The starting design is a 76-residue minibinder modelled against 5-hydroxyisourate hydrolase. Nothing here was measured in a lab: structures and outcomes alike are computed predictions.

Target sequence: MLFKMFGSQMISLLLLIPLTTWSASVPMVSISSHVLDTTIGKPAEGVMIVSHLLEGKIWKEIGTTFTGKDGRVKSVSPQFLLRNGTYKLFFDVESYFNKTGVESFYPYVEVVFKVNEPVHYHIPLTVTPYSYSTYRGS

Starting design: QWVFTVSPFDAKDEKQWKVLAKSAKGMAKLLKNEPDLTADEKEFLRKEAQAQIKVIEKIPKGRAAFDDEMEKLDDQ

The binder's first strand pairs with a target strand, its Q1, V3 and T5 making backbone hydrogen bonds to target R136, T134 and Y132. Its first helix runs past target Y130 and T38 and sets L30 against target L36, G41 and K42. The second helix lies across the target's sheet, with binder F44 on target T126, S133 and Y135, binder L45 on target L36, and binder E41 reaching target H34, H122 and R72.

Each design is made from, and compared with, the best so far, called the baseline.

## Design 1: V19I and L45N

Binder V19, in the first helix, rests on target T128 and Y130, while L45, in the second, meets target L36. With isoleucine and asparagine in their places, predicted binding is much weaker. No reliable pose emerges, so the new contacts are unknown. A short polar amide is plausibly a poor partner for the target's leucine, but the changes are not separated here.

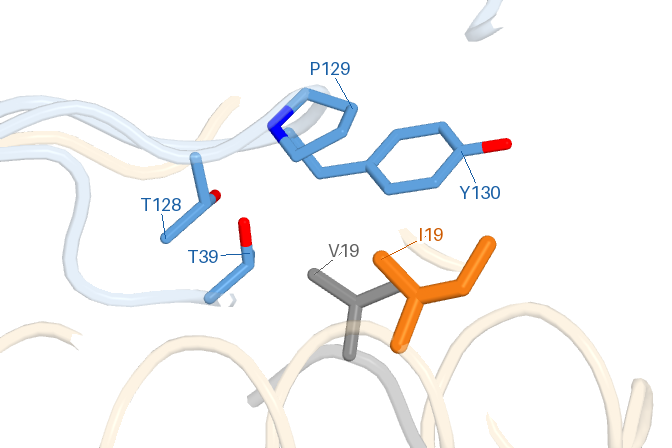
V19I, overlaid on the earlier pose near target T39, T128, P129 and Y130, with the old side chain gray, the new one orange and target residues blue. Dashes in these pictures mark polar contacts in a single prediction; only those that persist from model to model count as bonds in the text.

## Design 2: G26R and K29V

Both binder positions lie in the first helix, G26 grazing target T38 and G41, and K29 grazing target I40 and G41. Predicted binding falls sharply, and the binder cannot be placed with confidence. Arginine may need room that glycine did not, and valine is a poorer helix former than lysine; either could be responsible.

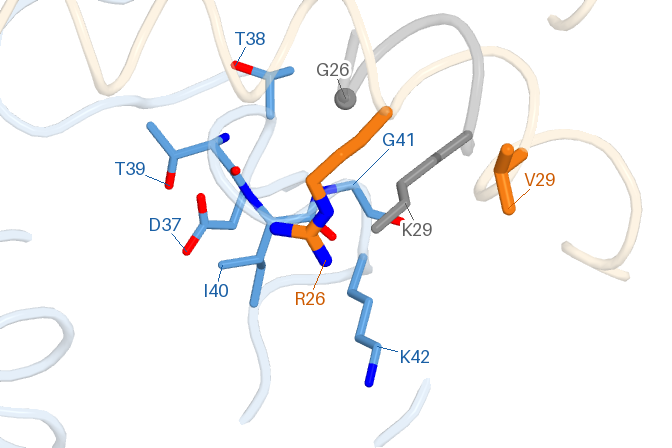
G26R and K29V, overlaid on the earlier pose beside target D37 through K42.

## Design 3: W2F and M27S

In the binder's strand, W2 lies against target Y135; in its first helix, M27 touches target T38. The pair gives stronger predicted binding and becomes the baseline. F2 contacts target S133 as well as Y135, whereas S27 hardly reaches T38. Binder F4, T5 and S7 also gain packing on target S131, Y132 and F105 respectively. The strand appears to seat more closely, though neither change can be credited alone.

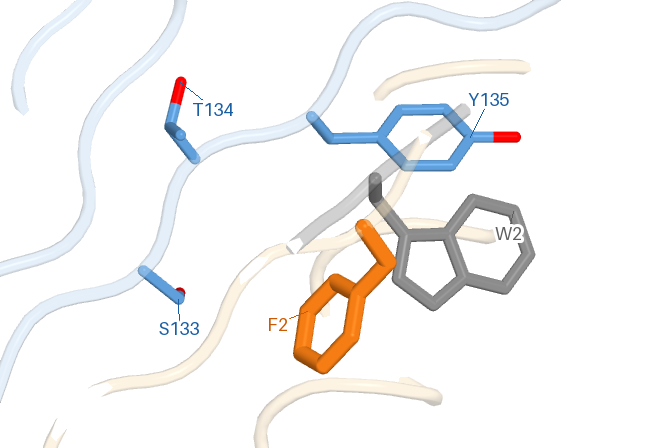
W2F beside target S133, T134 and Y135.

## Design 4: E41A and L45Q

Binder E41 hydrogen-bonds to target H34 and H122 and forms a salt bridge with R72, while L45, a helical turn away, covers target L36. Alanine and glutamine here make predicted binding far weaker. A41 only brushes target Y135, Q45 hydrogen-bonds to target T126, and the backbone bond to target T134 slips from binder V3 to F4. The new hydrogen bond probably cannot repay the loss of both a polar anchor and a hydrophobic contact.

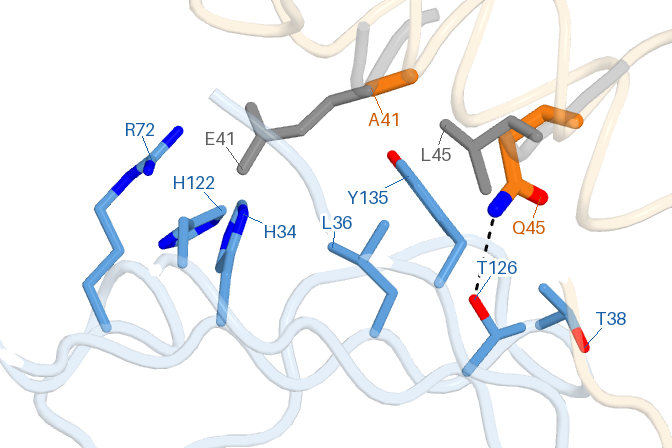
E41A and L45Q among target H34, L36, R72, H122, T126 and Y135.

## Design 5: E41I and L45W

The same binder positions now take hydrophobic residues: isoleucine for the glutamate at the target's histidines, and tryptophan for the leucine on target L36. The result is much weaker predicted binding, without a trustworthy pose. Isoleucine cannot make the glutamate's hydrogen bonds, and tryptophan may be too bulky for the leucine's space.

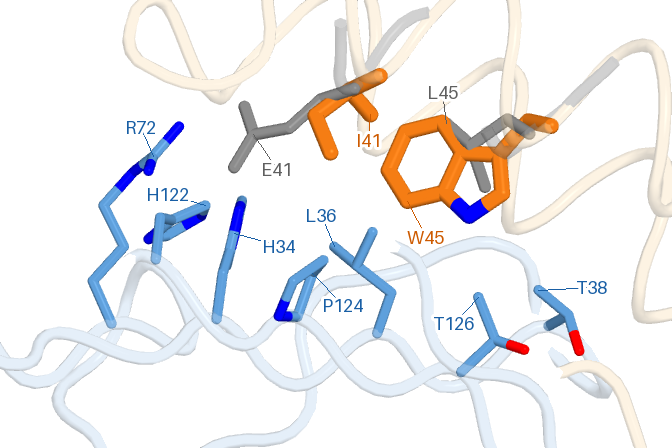
E41I and L45W, overlaid on the earlier pose near target H34, L36, R72 and H122.

## Design 6: S7A and F44L

Binder S7, in the loop after the strand, touches target F105 and Y130 and hydrogen-bonds to Y106 and Y130. Binder F44 spans target P124 to T126 and S133 to Y135. Predicted binding strengthens, and both changes are carried forward.

A7 gives up the hydroxyl's bond to target Y130 but keeps the backbone bonds and packing. L44 retains the ring's partners except target L125, and binder D40 gains contacts with target Y135, R136 and G137. A smaller residue at 44 may let the helix settle, although S7A could also contribute.

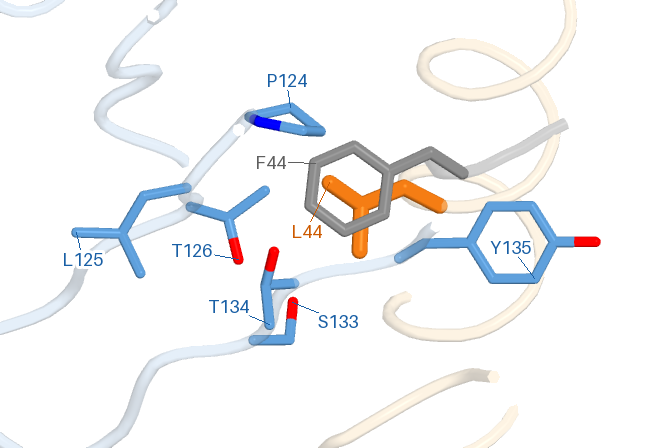
F44L over target P124 to T126 and S133 to Y135.

## Design 7: E41F and L44I

In this baseline, binder E41 bonds to target H34 and H122, and L44 sits on target P124, T126 and S133 to Y135. Phenylalanine and isoleucine leave predicted binding weaker. F41 spreads over target H34, L36 and P124 to T126 without the hydrogen bonds, while I44 loses target T126 and S133. Broader packing may be no substitute for the polar pairing, or the β-branched isoleucine may fit less well.

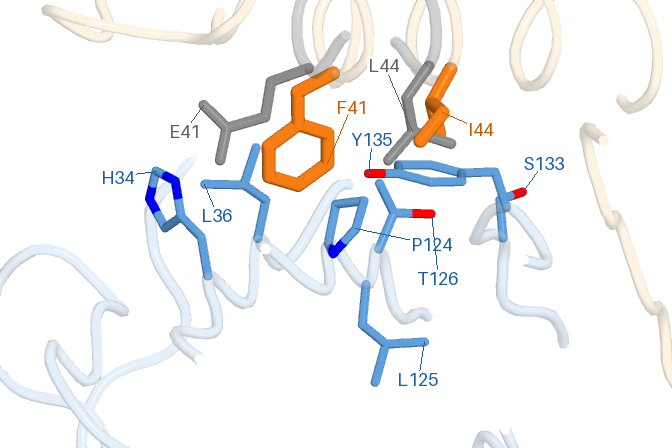
E41F and L44I with target H34, L36, P124, T126, S133 and Y135.

## Design 8: V6F and L30D

Binder V6 touches target S131 from the strand, and L30 nestles among target L36, T38, G41 and K42. A large drop in predicted binding follows. F6 still meets S131, but D30 keeps only G41. The likelier cause is a charged carboxylate placed where leucine supplied nonpolar packing, though the larger ring at 6 is not cleared.

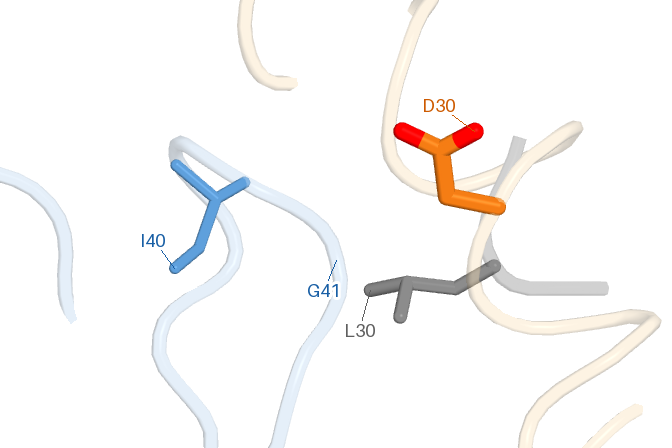
L30D near target I40 and G41, with the old binder overlaid on the new pose.

## Design 9: V19I and S23A

Along the binder's first helix, V19 contacts target Y130 and S23 hydrogen-bonds to target T38. Predicted binding is about the same, so the baseline stays. I19 adds target P129, and A23 rests on T38 without the bond. Unless the effects cancel, both changes are tolerated, which points to L45N as the main problem in design 1.

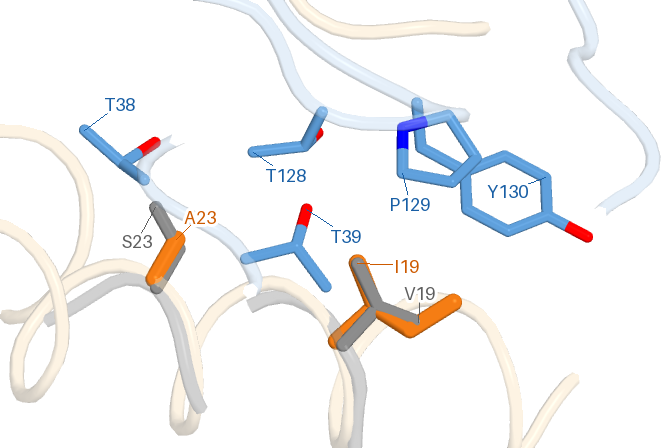
V19I and S23A near target T38, T39 and T128 to Y130.

## Design 10: L30N and E34L

Asparagine replaces binder L30, on the patch around target L36 and G41, and leucine replaces E34, a loop residue against target P43. Binding is predicted to be far weaker. L34 keeps P43 and adds G41, but N30 merely skims target I40 and G41. Taken with design 8, this suggests that losing leucine's packing is costly even without introducing a charge.

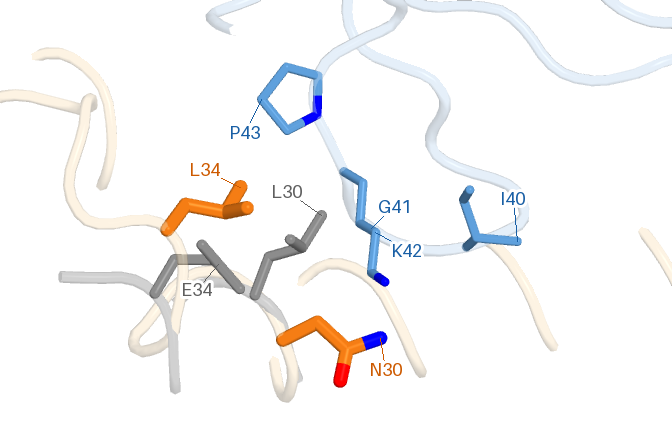
L30N and E34L beside target I40 to P43, with the old binder overlaid on the new pose.

## Design 11: S23E and S27T

Binder S23 packs against and hydrogen-bonds to target T38, which binder S27 only just reaches. These changes weaken predicted binding. E23 leaves T38 for target T128, while T27 remains marginal. Since alanine seemed acceptable at 23, the glutamate's size or charge is a likelier cause than the missing hydrogen bond.

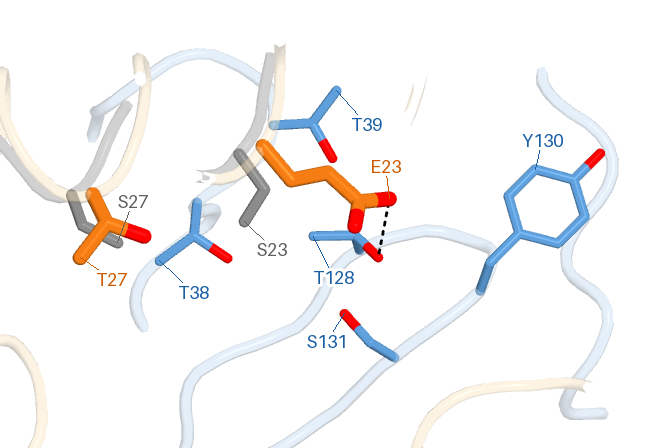
S23E and S27T near target T38, T39, T128, Y130 and S131.

## Design 12: V3A and E43V

Binder V3 meets target T134 through both packing and a backbone bond, and E43, in the second helix, leans on target Y135. Predicted binding holds level, and neither change is kept. A3 preserves the backbone bond and V43 still touches Y135. Strand pairing seems to matter more at position 3 than the side chain does.

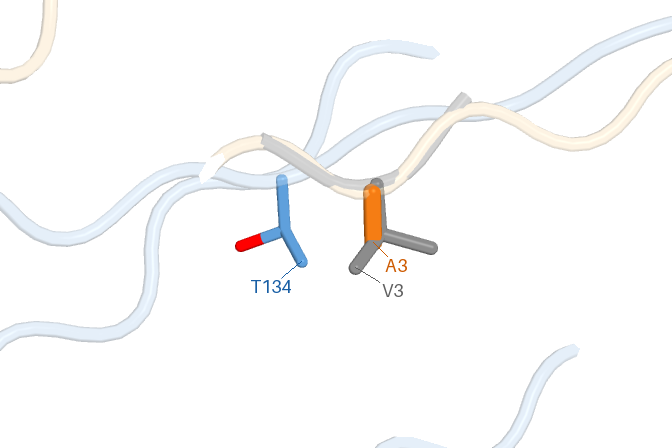
V3A next to target T134.

## Design 13: T5A and L44M

Binder T5 pairs with target Y132, while L44 lies on the sheet between target P124 and Y135. There is no clear change in predicted binding, and the baseline stands. A5 keeps both the backbone bond and the packing; M44 gains target L125 and loses S133. Flexible, nonpolar methionine appears to do much the same job as leucine.

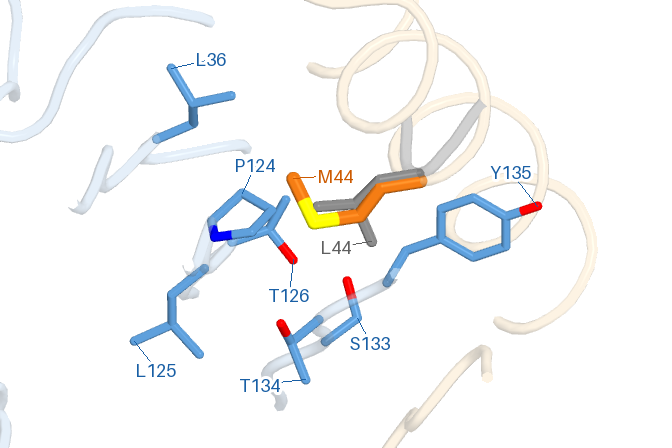
L44M with target L36, P124 to T126 and S133 to Y135.

## Design 14: F2W and L45E

Binder F2, against target S133 and Y135, returns to tryptophan, and L45, on target L36, becomes glutamate. Predicted binding weakens greatly. W2 keeps only Y135, and E45 makes little more than glancing contact with target L36, T38 and T126. A charge facing the target's leucine is probably the larger cost, though the reversal at 2 may add to it.

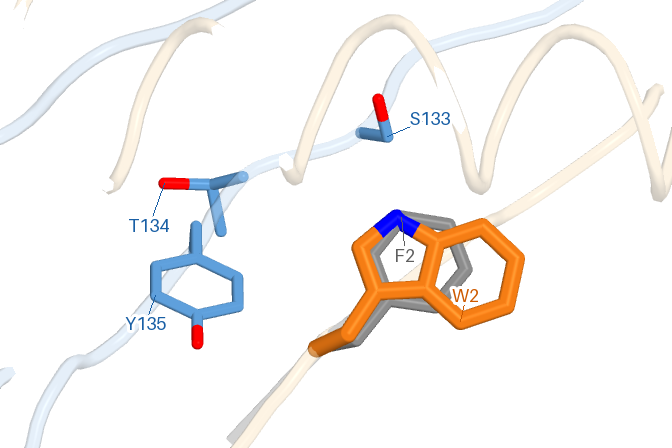
F2W beside target S133, T134 and Y135.

## Design 15: L20V and L45Y

Binder L20, in the first helix, is only faintly in touch with target S131, whereas L45 packs against target L36. With valine and tyrosine, predicted binding is much weaker and the pose is too uncertain to read. Every replacement of L45, polar or aromatic, accompanies a large loss. Each comes with another change, but together they suggest a site that needs both leucine's size and its hydrophobicity.

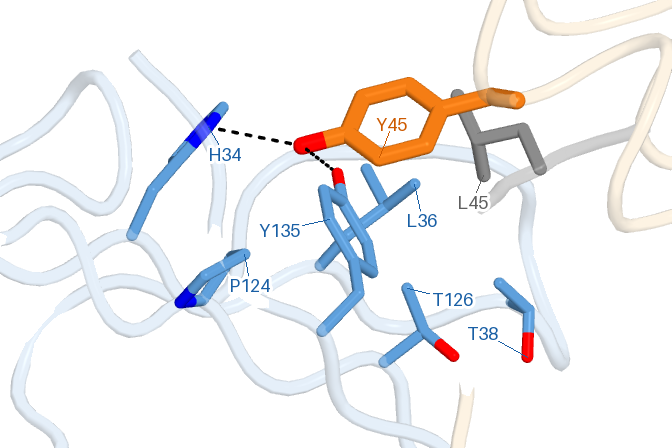
L45Y with target H34, L36, T38, P124, T126 and Y135.

## Design 16: V6A and E48F

Binder V6 contacts target S131, and E48, in the second helix, hydrogen-bonds to target T38 and T126. Predicted binding is stronger, making this the new baseline. F48 lies across target T38, T126, T128 and S131 to S133, binder L45 gains target T126, and A6 makes only light contact. Although this surface is rich in hydroxyls, its threonine methyl groups and flat backbone plausibly suit an aromatic ring. The share due to V6A is unresolved.

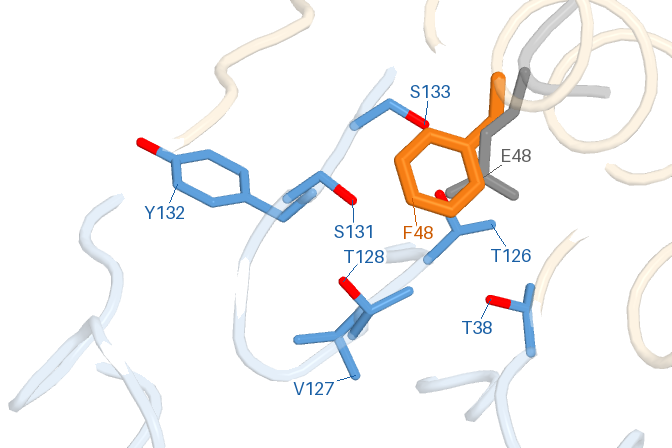
E48F over target T38, T126 to T128 and S131 to S133.

## Design 17: E34Q

Binder E34, in the loop between the helices, rests on target P43. Exchanging its carboxylate for an amide strengthens predicted binding, and the change joins the baseline. Q34 touches the same proline, and the distant binder A6 now packs against target S131. Removing the charge may help, but the contacts do not explain the gain.

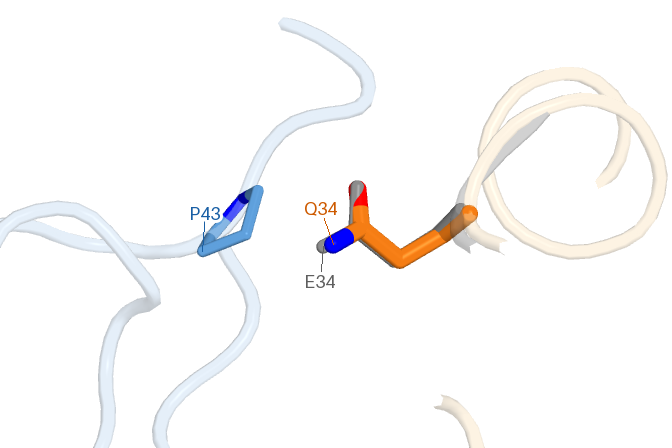
E34Q beside target P43.

## Design 18: P8N and Q52E

Binder P8 sits in a loop against target F105, and Q52, in the second helix, hydrogen-bonds to target S131. The pair yields weaker predicted binding. E52 keeps that bond, but N8 finds no lasting partner, and binder F4 and A6 lose their packing on S131. Losing proline's contact and rigidity could loosen the loop, or the new charge could disturb its surroundings.

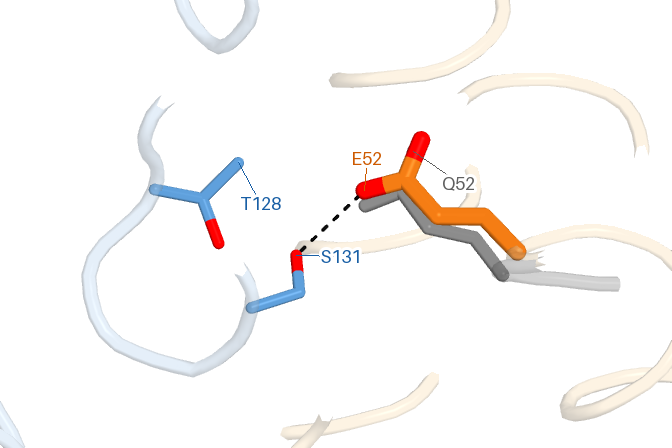
Q52E near target T128 and S131.

## Design 19: F4W and F48S

Binder F4 touches target S131, while F48 covers the surface from target T38 across to S133. With tryptophan and serine, predicted binding is far weaker. W4 adds target S133, but S48 scarcely reaches target T126 and S133, and binder L45 loses T126. Removing the ring at 48 is the likely cause, consistent with design 16.

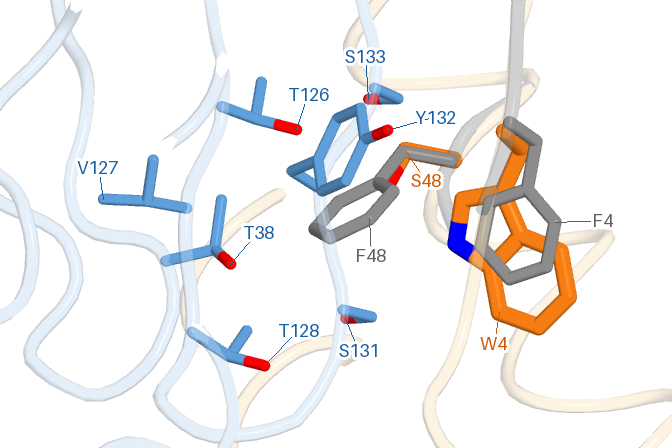
F48S and F4W with target T38, T126 to T128 and S131 to S133.

## The resulting design and what the target wants

Design 17 is the best overall, with much stronger predicted binding than the start. It carries W2F, V6A, S7A, M27S, E34Q, F44L and E48F.

Final design: QFVFTAAPFDAKDEKQWKVLAKSAKGSAKLLKNQPDLTADEKELLRKFAQAQIKVIEKIPKGRAAFDDEMEKLDDQ

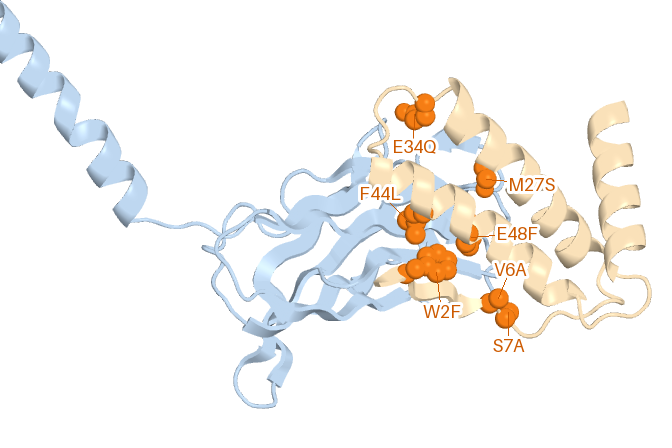
The final complex, with the target pale blue, the binder pale orange and side chains that differ from the start as orange spheres.

The predictions favor a binder strand paired through its backbone with target Y132, T134 and R136. Alanine appears acceptable at binder positions 3 and 5, and the best design has phenylalanine at 2, alanines at 6 and 7, and P8 against target F105.

They also favor well-sized hydrophobic side chains on the binder's helices: leucines at 30 and 45 around target L36, leucine or methionine at 44 between target P124 and Y135, and phenylalanine at 48 over target T126 and S131 to S133. Alongside these, the preferred binder has glutamate at 41 for target H34, H122 and R72, a small residue at 23 facing target T38, and glutamine rather than glutamate at 34.

The changes to avoid in the binder are polar or charged residues at 30 and 45, large aromatics at 45, nonpolar replacements for E41, serine at 48, and the pairs S23E with S27T, G26R with K29V, and P8N with Q52E. Only E34Q was tried alone, so the other preferences are inferred from paired changes.